Designing a minibinder against a cyanobacterial peptidase M48 domain-containing protein

Target sequence: MSKIETLNLGLTYLATVRHLSLNPEMVDLLEKEDYQVSVCNWISSHIATVNHILDRHLNACHNCFFRWERRSIQVLAAPLAQSFGIDGLCNLQTKPITILIDVGRVHPDDWLGLVVHEYSHAHIGFPGHDHRFISVLSHLCLGLGLEPPERQETTEHLRHWPYATPITDPLALWLGYSGWEPLWAEQSTTENQ

Starting binder sequence: MKLSKELVEVLKRTVMEEYGNKEFSKEELAEKMFEKFDEWSGKSKELELSDEEIYEQIAELLD

Predicted starting complex, target first:
């Protein structure tokens, strides 16, 4: 694939996830010249595999519910702007409902937890972290073998769930220097078991 | 931990656009901005702040 084709594919992907976000400023377009080339190279090489892993996590969440309980949901990886301080979001206004996950903000072993968090919002149809969120989140945790939150968790605690080791440089993955890419080639099929 | 100035400006713009020409007191605007933040905050690792701390920071940055 030519350099121009790679750049066009990467920029098209970023524009797509930006349109699916809650606010266009939430998706980082990485406008620095050096960053754009690196991000577009990474997207062209890895985004299909990463989104497939996220989609398997989405399907694992669906399988905890009867078919008639499930909403139409899509999940995509996106670089989220650091100024917002979020690892993922759920846009309830799109059809299908859109979950965006910044896969560079937690280790791949923790991506399922991020999907579970945003799925809980999508399932309820509500962005808050109230009693309904705890109920759905706990159901998913039990079905998927994750540690559920405490029954009396506060909003701030639920906002932080799942608890994962912080990543110092969230852009490292998107720029191609995290070193994580071999991990999902080896582990992509086992996270649901 | 501090909310970024950029986030607070986006919240303010979004609330003002949603409500058009309606005049808010500073306190009413901060309340609407907090509600919008809560709607937008999915999983957040970097904002281990209480609801009160978030509200206070929004109100401070409106000055």
């Amino acid at each position: 694939m030519s350099k121009i084709e790679t750049l066009n594919l990467g920029l098209t992907y970023l524009a797509t996830v930006r349109h699916l976000s809650l606010n266009p400023e939430m998706v980082d377009l990485l406008e620095k010249e050096d960053y754009q080339v690196s991000v577009c190279n990474w997207i062209s090489s890895h985004i299909a595999t990463v989104n497939h892993i996220l989609d398997r996590h989405l399907n694992a969440c669906h399988n905890c519910f009867f078919r008639w309980e499930r909403r139409s949901i899509q999940v995509l990886a996106a670089p989220l702007a650091q100024s917002f301080g979020i690892d993922g979001l759920c846009n309830l206004q799109t059809k299908p409902i859109t979950i965006l996950i910044d896969v560079g903000r937690v280790h791949p072993d923790d991506w399922l937890g991020l999907v579970v968090h945003e799925y809980s919002h999508a399932h309820i149809g509500f962005p808050g972290h109230d009693h309904r969120f705890i109920s759905v989140l706990s159901h998913l945790c039990l079905g998927l073998g994750l540690e559920p939150p405490e029954r009396q968790e506060t909003t701030e605690h639920l906002r932080h769930w799942p608890y994962a080791t912080p990543i110092t440089d969230p852009l490292a993955l998107w720029l191609g220097y995290s070193g994580w890419e071999p991990l999902w080639a080896e582990q992509s099929t086992t996270e649901n078991q | 931990m501090k909310l970024s100035k950029e986030l607070v400006e986006v919240l303010k713009r979004t609330v003002m656009e949603e409500y058009g020409n309606k005049e808010f007191s500073k306190e009413e605007l901060a309340e609407k901005m907090f509600e919008k933040f809560d709607e937008w905050s999915g999983k957040s690792k970097e904002l281990e702040l209480s609801d009160e701390e978030i509200y206070e920071q929004i109100a401070e940055l409106l000055d």

All structures and binding outcomes here are computed predictions, with no measured affinities behind them.

Trial 1 makes L47R, S50Y and I54M in the starting binder, the first incumbent. Binder Leu47 hydrogen-bonds through its backbone to target His160, while Ser50 and Ile54 only graze the target. Predicted binding is weaker, and the incumbent stays. The variant has no reliable pose, so contacts cannot explain why.

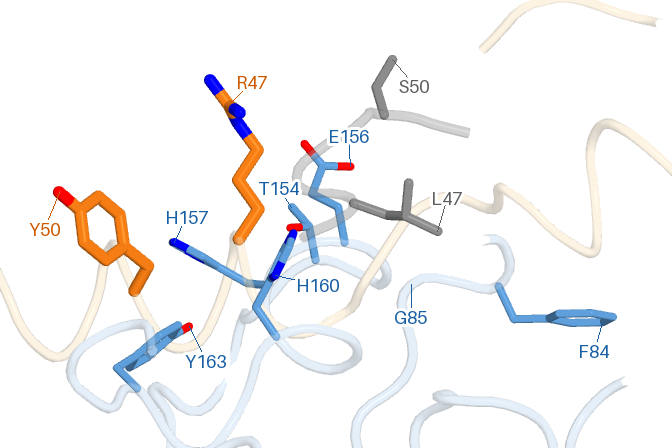
L47R and S50Y, laid onto the earlier pose near target Glu156 and His160, with old side chains gray, new ones orange and target residues blue. In every panel, a dashed line is a polar contact in that particular model; a bond that most other predictions lack is treated as absent in the text.

Trial 2 tries K45S, E46A and L49F. Binder Lys45 rests against target Asp87 and Ala164, Glu46 forms a salt bridge with target Arg105, and Leu49 makes only glancing contact. The set is predicted to improve binding and becomes the incumbent. Ser45 hydrogen-bonds to target Asp87 and His160, and the Phe49 backbone to Arg159. These bonds may outweigh the lost salt bridge, though no single substitution can be credited.

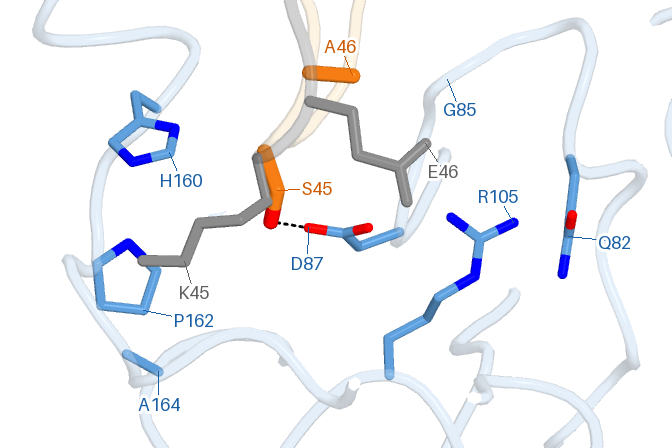
K45S and E46A near target Asp87, Arg105 and His160.

Trial 3 brings F37Y, S45R and L47R. Binder Ser45 holds the bonds just described, while Phe37 and Leu47 merely brush the target. This variant is predicted to bind better, and all three substitutions are carried forward.

The pose shifts, and Arg45 takes over the site that binder Lys43 occupied. It lies against target Leu114, His117, His160, Trp161 and Pro162, forms a salt bridge with Asp87, and pairs its backbone with Asp87 and Gly88. Arginine suits such a site, having a long stem for packing and a charged tip with several hydrogen-bond donors. Binder Gly42, Lys43 and Arg47 now make backbone bonds to target Gly128, Cys90 and Gly85 respectively, while Tyr37 has no lasting contact. The gain plausibly comes from this whole realignment.

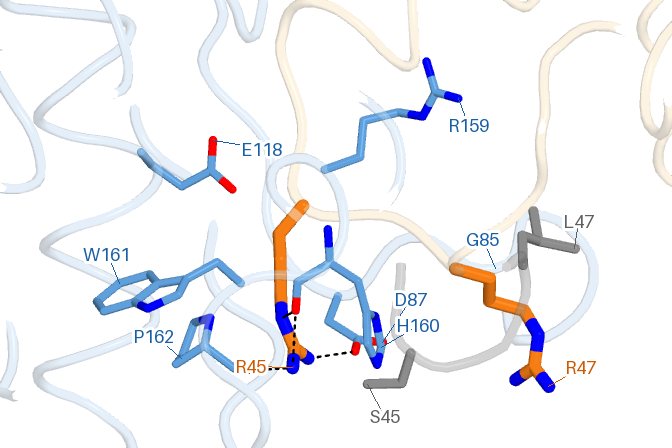
S45R and L47R near target Gly85, Asp87 and His160, with the old binder laid onto the new pose.

Trial 4 combines L7F, W40Q and A46V. Binder Leu7 sits against target Phe84, Trp40 covers Leu22, Asn23, Met26 and Phe84, and the Ala46 backbone bonds to Arg159 and His160. The combination is predicted to destabilize the complex severely and is discarded. No dependable pose emerges. Losing tryptophan's broad ring from a largely nonpolar patch is one possible cause.

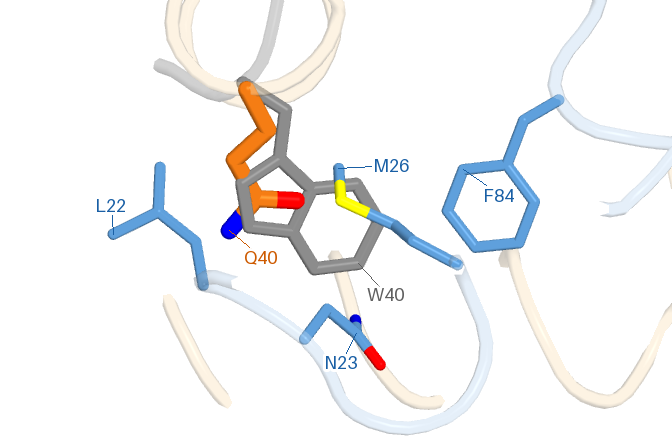
W40Q beside target Leu22, Asn23, Met26 and Phe84.

In trial 5 the substitutions are E6K, G42D and R45A. Binder Glu6 hydrogen-bonds to target Ser83, Gly42 pairs with Gly128, and Arg45 fills the site beside Asp87. Predicted binding is much weaker, so none is kept. In a shifted pose, Lys6 touches target Glu25, Ala45 has no stable contact, and Asp42 bonds to target His117 and His129 but sits near the like-charged Glu118. Losing the arginine and crowding two acids together could both contribute.

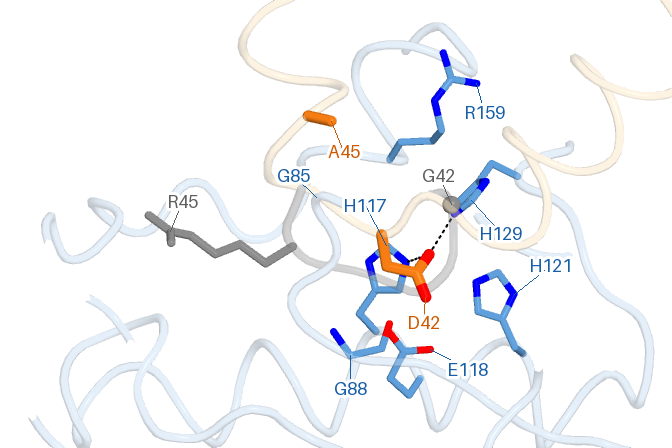
R45A and G42D near target His117, Glu118 and His129, with the old binder laid onto the new pose.

Trial 6 makes K43F, S44H and E48S. Binder Lys43 lies against target Leu22 and Pro127, Ser44 nestles against Ile86 and Leu89, and Glu48 contacts Glu156, His157 and His160. The variant is predicted to bind far worse and is dropped. Its placement is uncertain, but two rings may simply fit poorly where a flexible chain and a small serine sat.

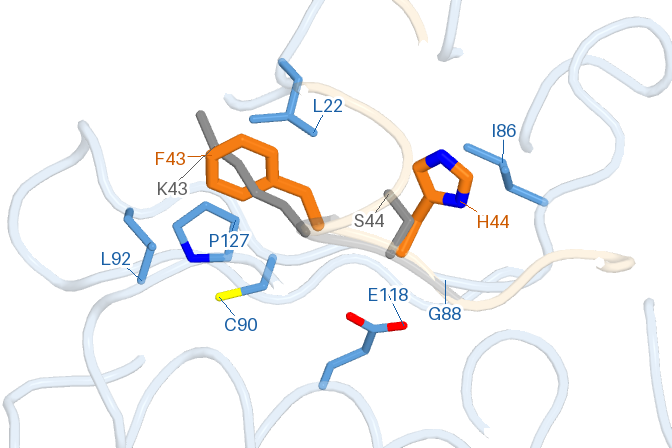
S44H and K43F among target Leu22, Ile86, Cys90 and Pro127.

Trial 7 introduces S44P, R45K and F49W. Binder Ser44 makes backbone bonds to target His117 and His129, Arg45 bridges to Asp87, and the Phe49 backbone bonds to Arg159. These are predicted to impair binding greatly, leaving the incumbent in place. No trustworthy pose results. Proline restricts the backbone, and lysine keeps the charge with fewer hydrogen-bonding options, but their effects cannot be separated.

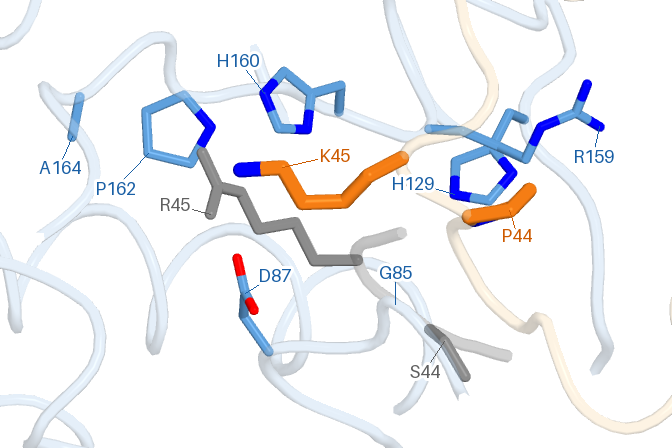
R45K and S44P, laid onto the earlier pose near target Asp87, His129 and His160.

Trial 8 tests S44G, R45A and A46L, replacing the binder stretch that touches target Ile86, Asp87 and Arg159 in turn. Predicted binding is again much weaker, and the variant is set aside. The pose moves, Ala45 hardly reaches the target, and the binder's backbone bonds to Gly128 and Cys90 disappear. Trimming two neighboring side chains probably removes what holds the strand in register.

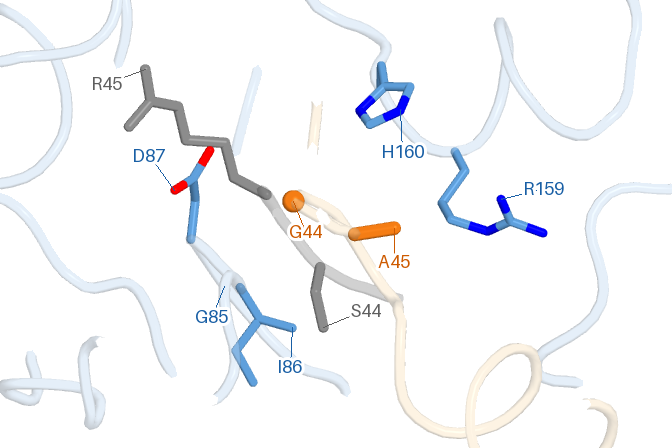
R45A and S44G near target Ile86, Asp87 and Arg159, with the old binder laid onto the new pose.

Trial 9 applies S44N, R47L and F49S. Binder Ser44 adjoins target Ile86 and Leu89, while Arg47 and Phe49 make backbone bonds to Gly85 and Arg159. The set is predicted to destabilize the complex strongly and is rejected. Asn44 moves over to target Arg159, Leu47 and Ser49 scarcely make contact, and binder Lys43 returns to Asp87. Arg45 alone therefore seems insufficient to hold the incumbent's alignment.

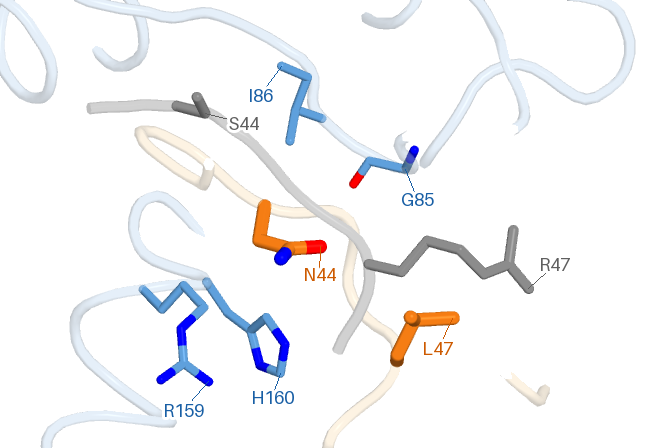
S44N and R47L near target Gly85, Ile86 and Arg159, with the old binder laid onto the new pose.

Trial 10 pairs R45V with D51E. Binder Arg45 and Asp51 form salt bridges with target Asp87 and Arg159 respectively. The pair is predicted to bind worse and is not kept. Glu51 preserves its bridge, and Val45 retains the backbone pairing and the packing against target Leu114 and His117. Valine cannot bridge to Asp87 or reach His160 and Pro162, however, which likely accounts for the loss.

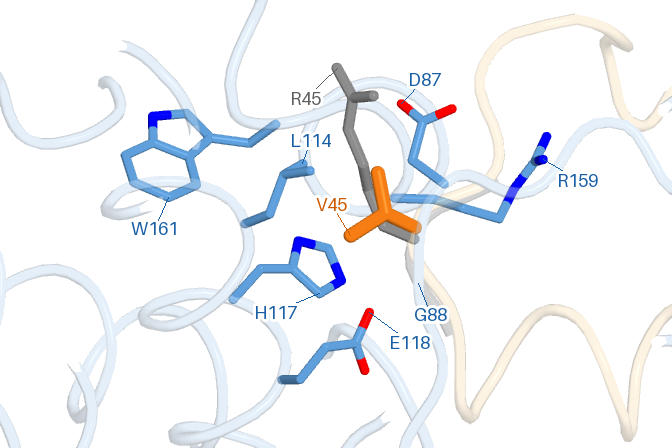
R45V among target Asp87, Leu114, His117 and Trp161.

Trial 11 makes V10I, G42D and R45A. Binder Val10 touches target Glu25 and Phe84, Gly42 pairs with Gly128, and Arg45 occupies its site by Asp87. Predicted binding is far weaker, so the incumbent stands. Ile10 and Asp42 keep their predecessors' partners, and Ala45 keeps its backbone bonds but packs only against target His117. This suggests that backbone pairing cannot replace a filled site, though Asp42 may carry its own cost.

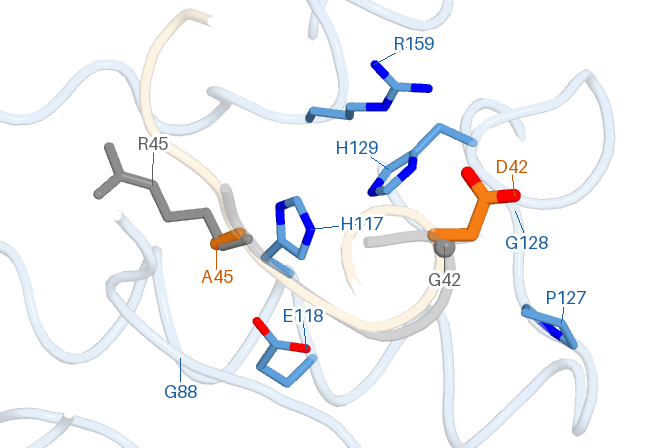
R45A and G42D near target Gly88, His117 and Gly128.

Trial 12 tries R45D, A46L and E48G. Binder Arg45 pairs with target Asp87, Ala46 bonds to Arg159 and His160, and Glu48 hydrogen-bonds to His157. Together they are predicted to impair binding heavily and are discarded. The pose shifts, leaving Asp45 bridged to target Arg105 but close to Asp87. Leu46 keeps only the bond to His160, and Gly48 makes little contact. Reversing the charge probably drives position 45 from its site.

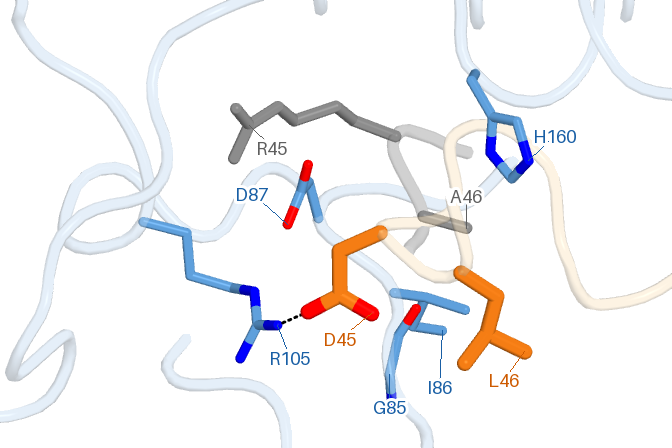
R45D and A46L near target Asp87, Arg105 and His160, with the old binder laid onto the new pose.

Trial 13 places E6Y and R13L in the binder's first helix, where Glu6 bonds to target Ser83 and Arg13 forms a salt bridge with Glu25. This variant is predicted to bind much worse and is dropped. Tyr6 hydrogen-bonds to Glu25, while Leu13 finds no steady partner. A neutral hydrogen bond may be a poor replacement for the charge pair.

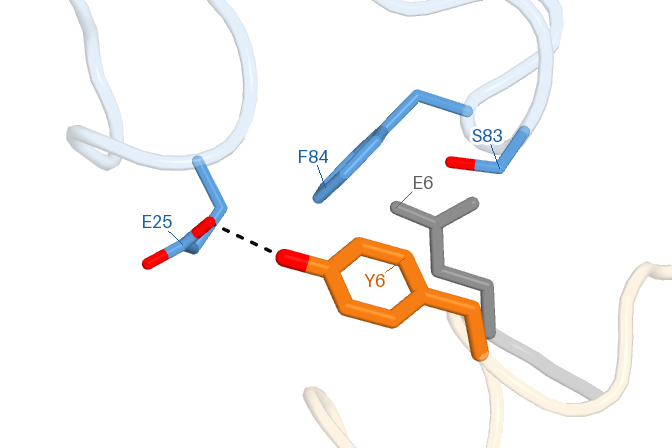
E6Y near target Glu25, Ser83 and Phe84.

Trial 14 combines R45E, R47Y and E48S, at binder residues that contact target Asp87, Gly85 and His157 respectively. Predicted binding is weaker, and the incumbent remains. The pose moves, and Glu45, like Asp45 before it, bridges to target Arg105 while lying near Asp87. Tyr47 and Ser48 only skim the surface. Again the site appears to disfavor an acid.

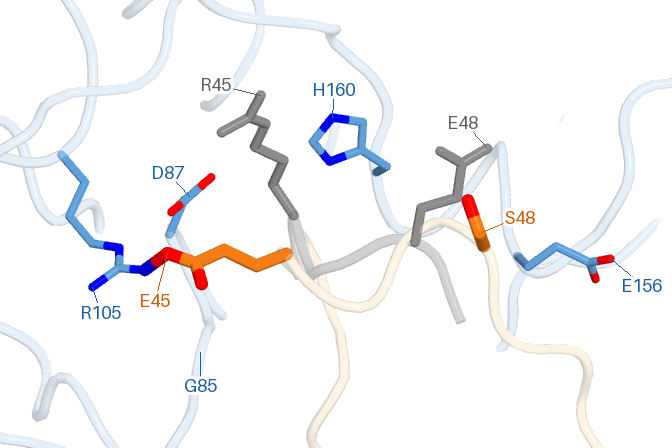
R45E and E48S near target Asp87, Arg105 and Glu156, with the old binder laid onto the new pose.

Trial 15 makes E6K and L7Y. Binder Glu6 contacts target Ser83, and Leu7 rests on Phe84. The pair is predicted to stabilize the complex and becomes the incumbent. Lys6 still touches Ser83 and adds a salt bridge to target Glu25, while Tyr7 lies against Phe84. Complementary charge and aromatic packing may both help. E6K also appeared in trial 5, where the accompanying substitutions could have masked any benefit.

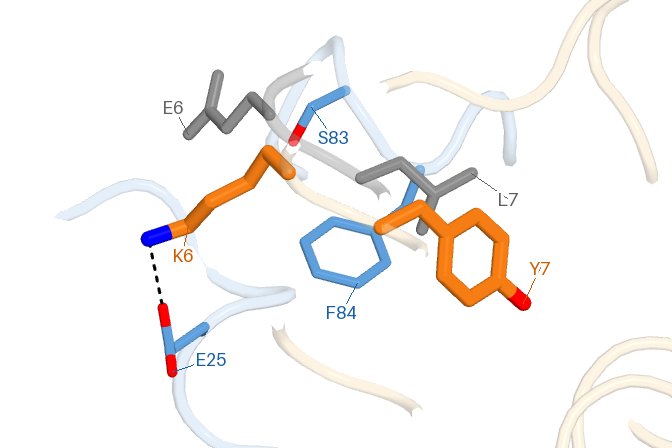
E6K and L7Y beside target Glu25, Ser83 and Phe84.

This design is the best overall, with a confidently modelled interface and far stronger predicted binding than the start. It carries E6K, L7Y, F37Y, K45R, E46A, L47R and L49F.

Final binder sequence: MKLSKKYVEVLKRTVMEEYGNKEFSKEELAEKMFEKYDEWSGKSRAREFSDEEIYEQIAELLD

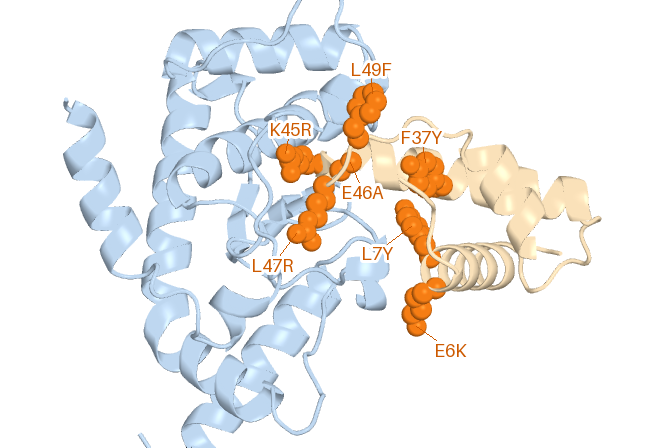
The whole final complex, with the target pale blue, the binder pale orange and side chains that differ from the start as orange spheres.

The predictions favor a binder whose residues 42 to 47 make backbone bonds along the target, with Arg45 pairing with target Asp87 and packing against Leu114, His117, His160 and Pro162. Around it they favor small residues at binder positions 42, 44 and 46, and long basic ones at 43 and 47. At a second patch, they favor binder Lys6 and Arg13 facing target Glu25, an aromatic residue at 7 against Phe84, and Trp40 over Leu22 and Met26.

The things to avoid are short or acidic side chains at binder position 45, an acid at 42, replacing Ser44, and giving up Trp40 or Arg13. Because substitutions always came in groups, each preference is an inference, best supported at position 45.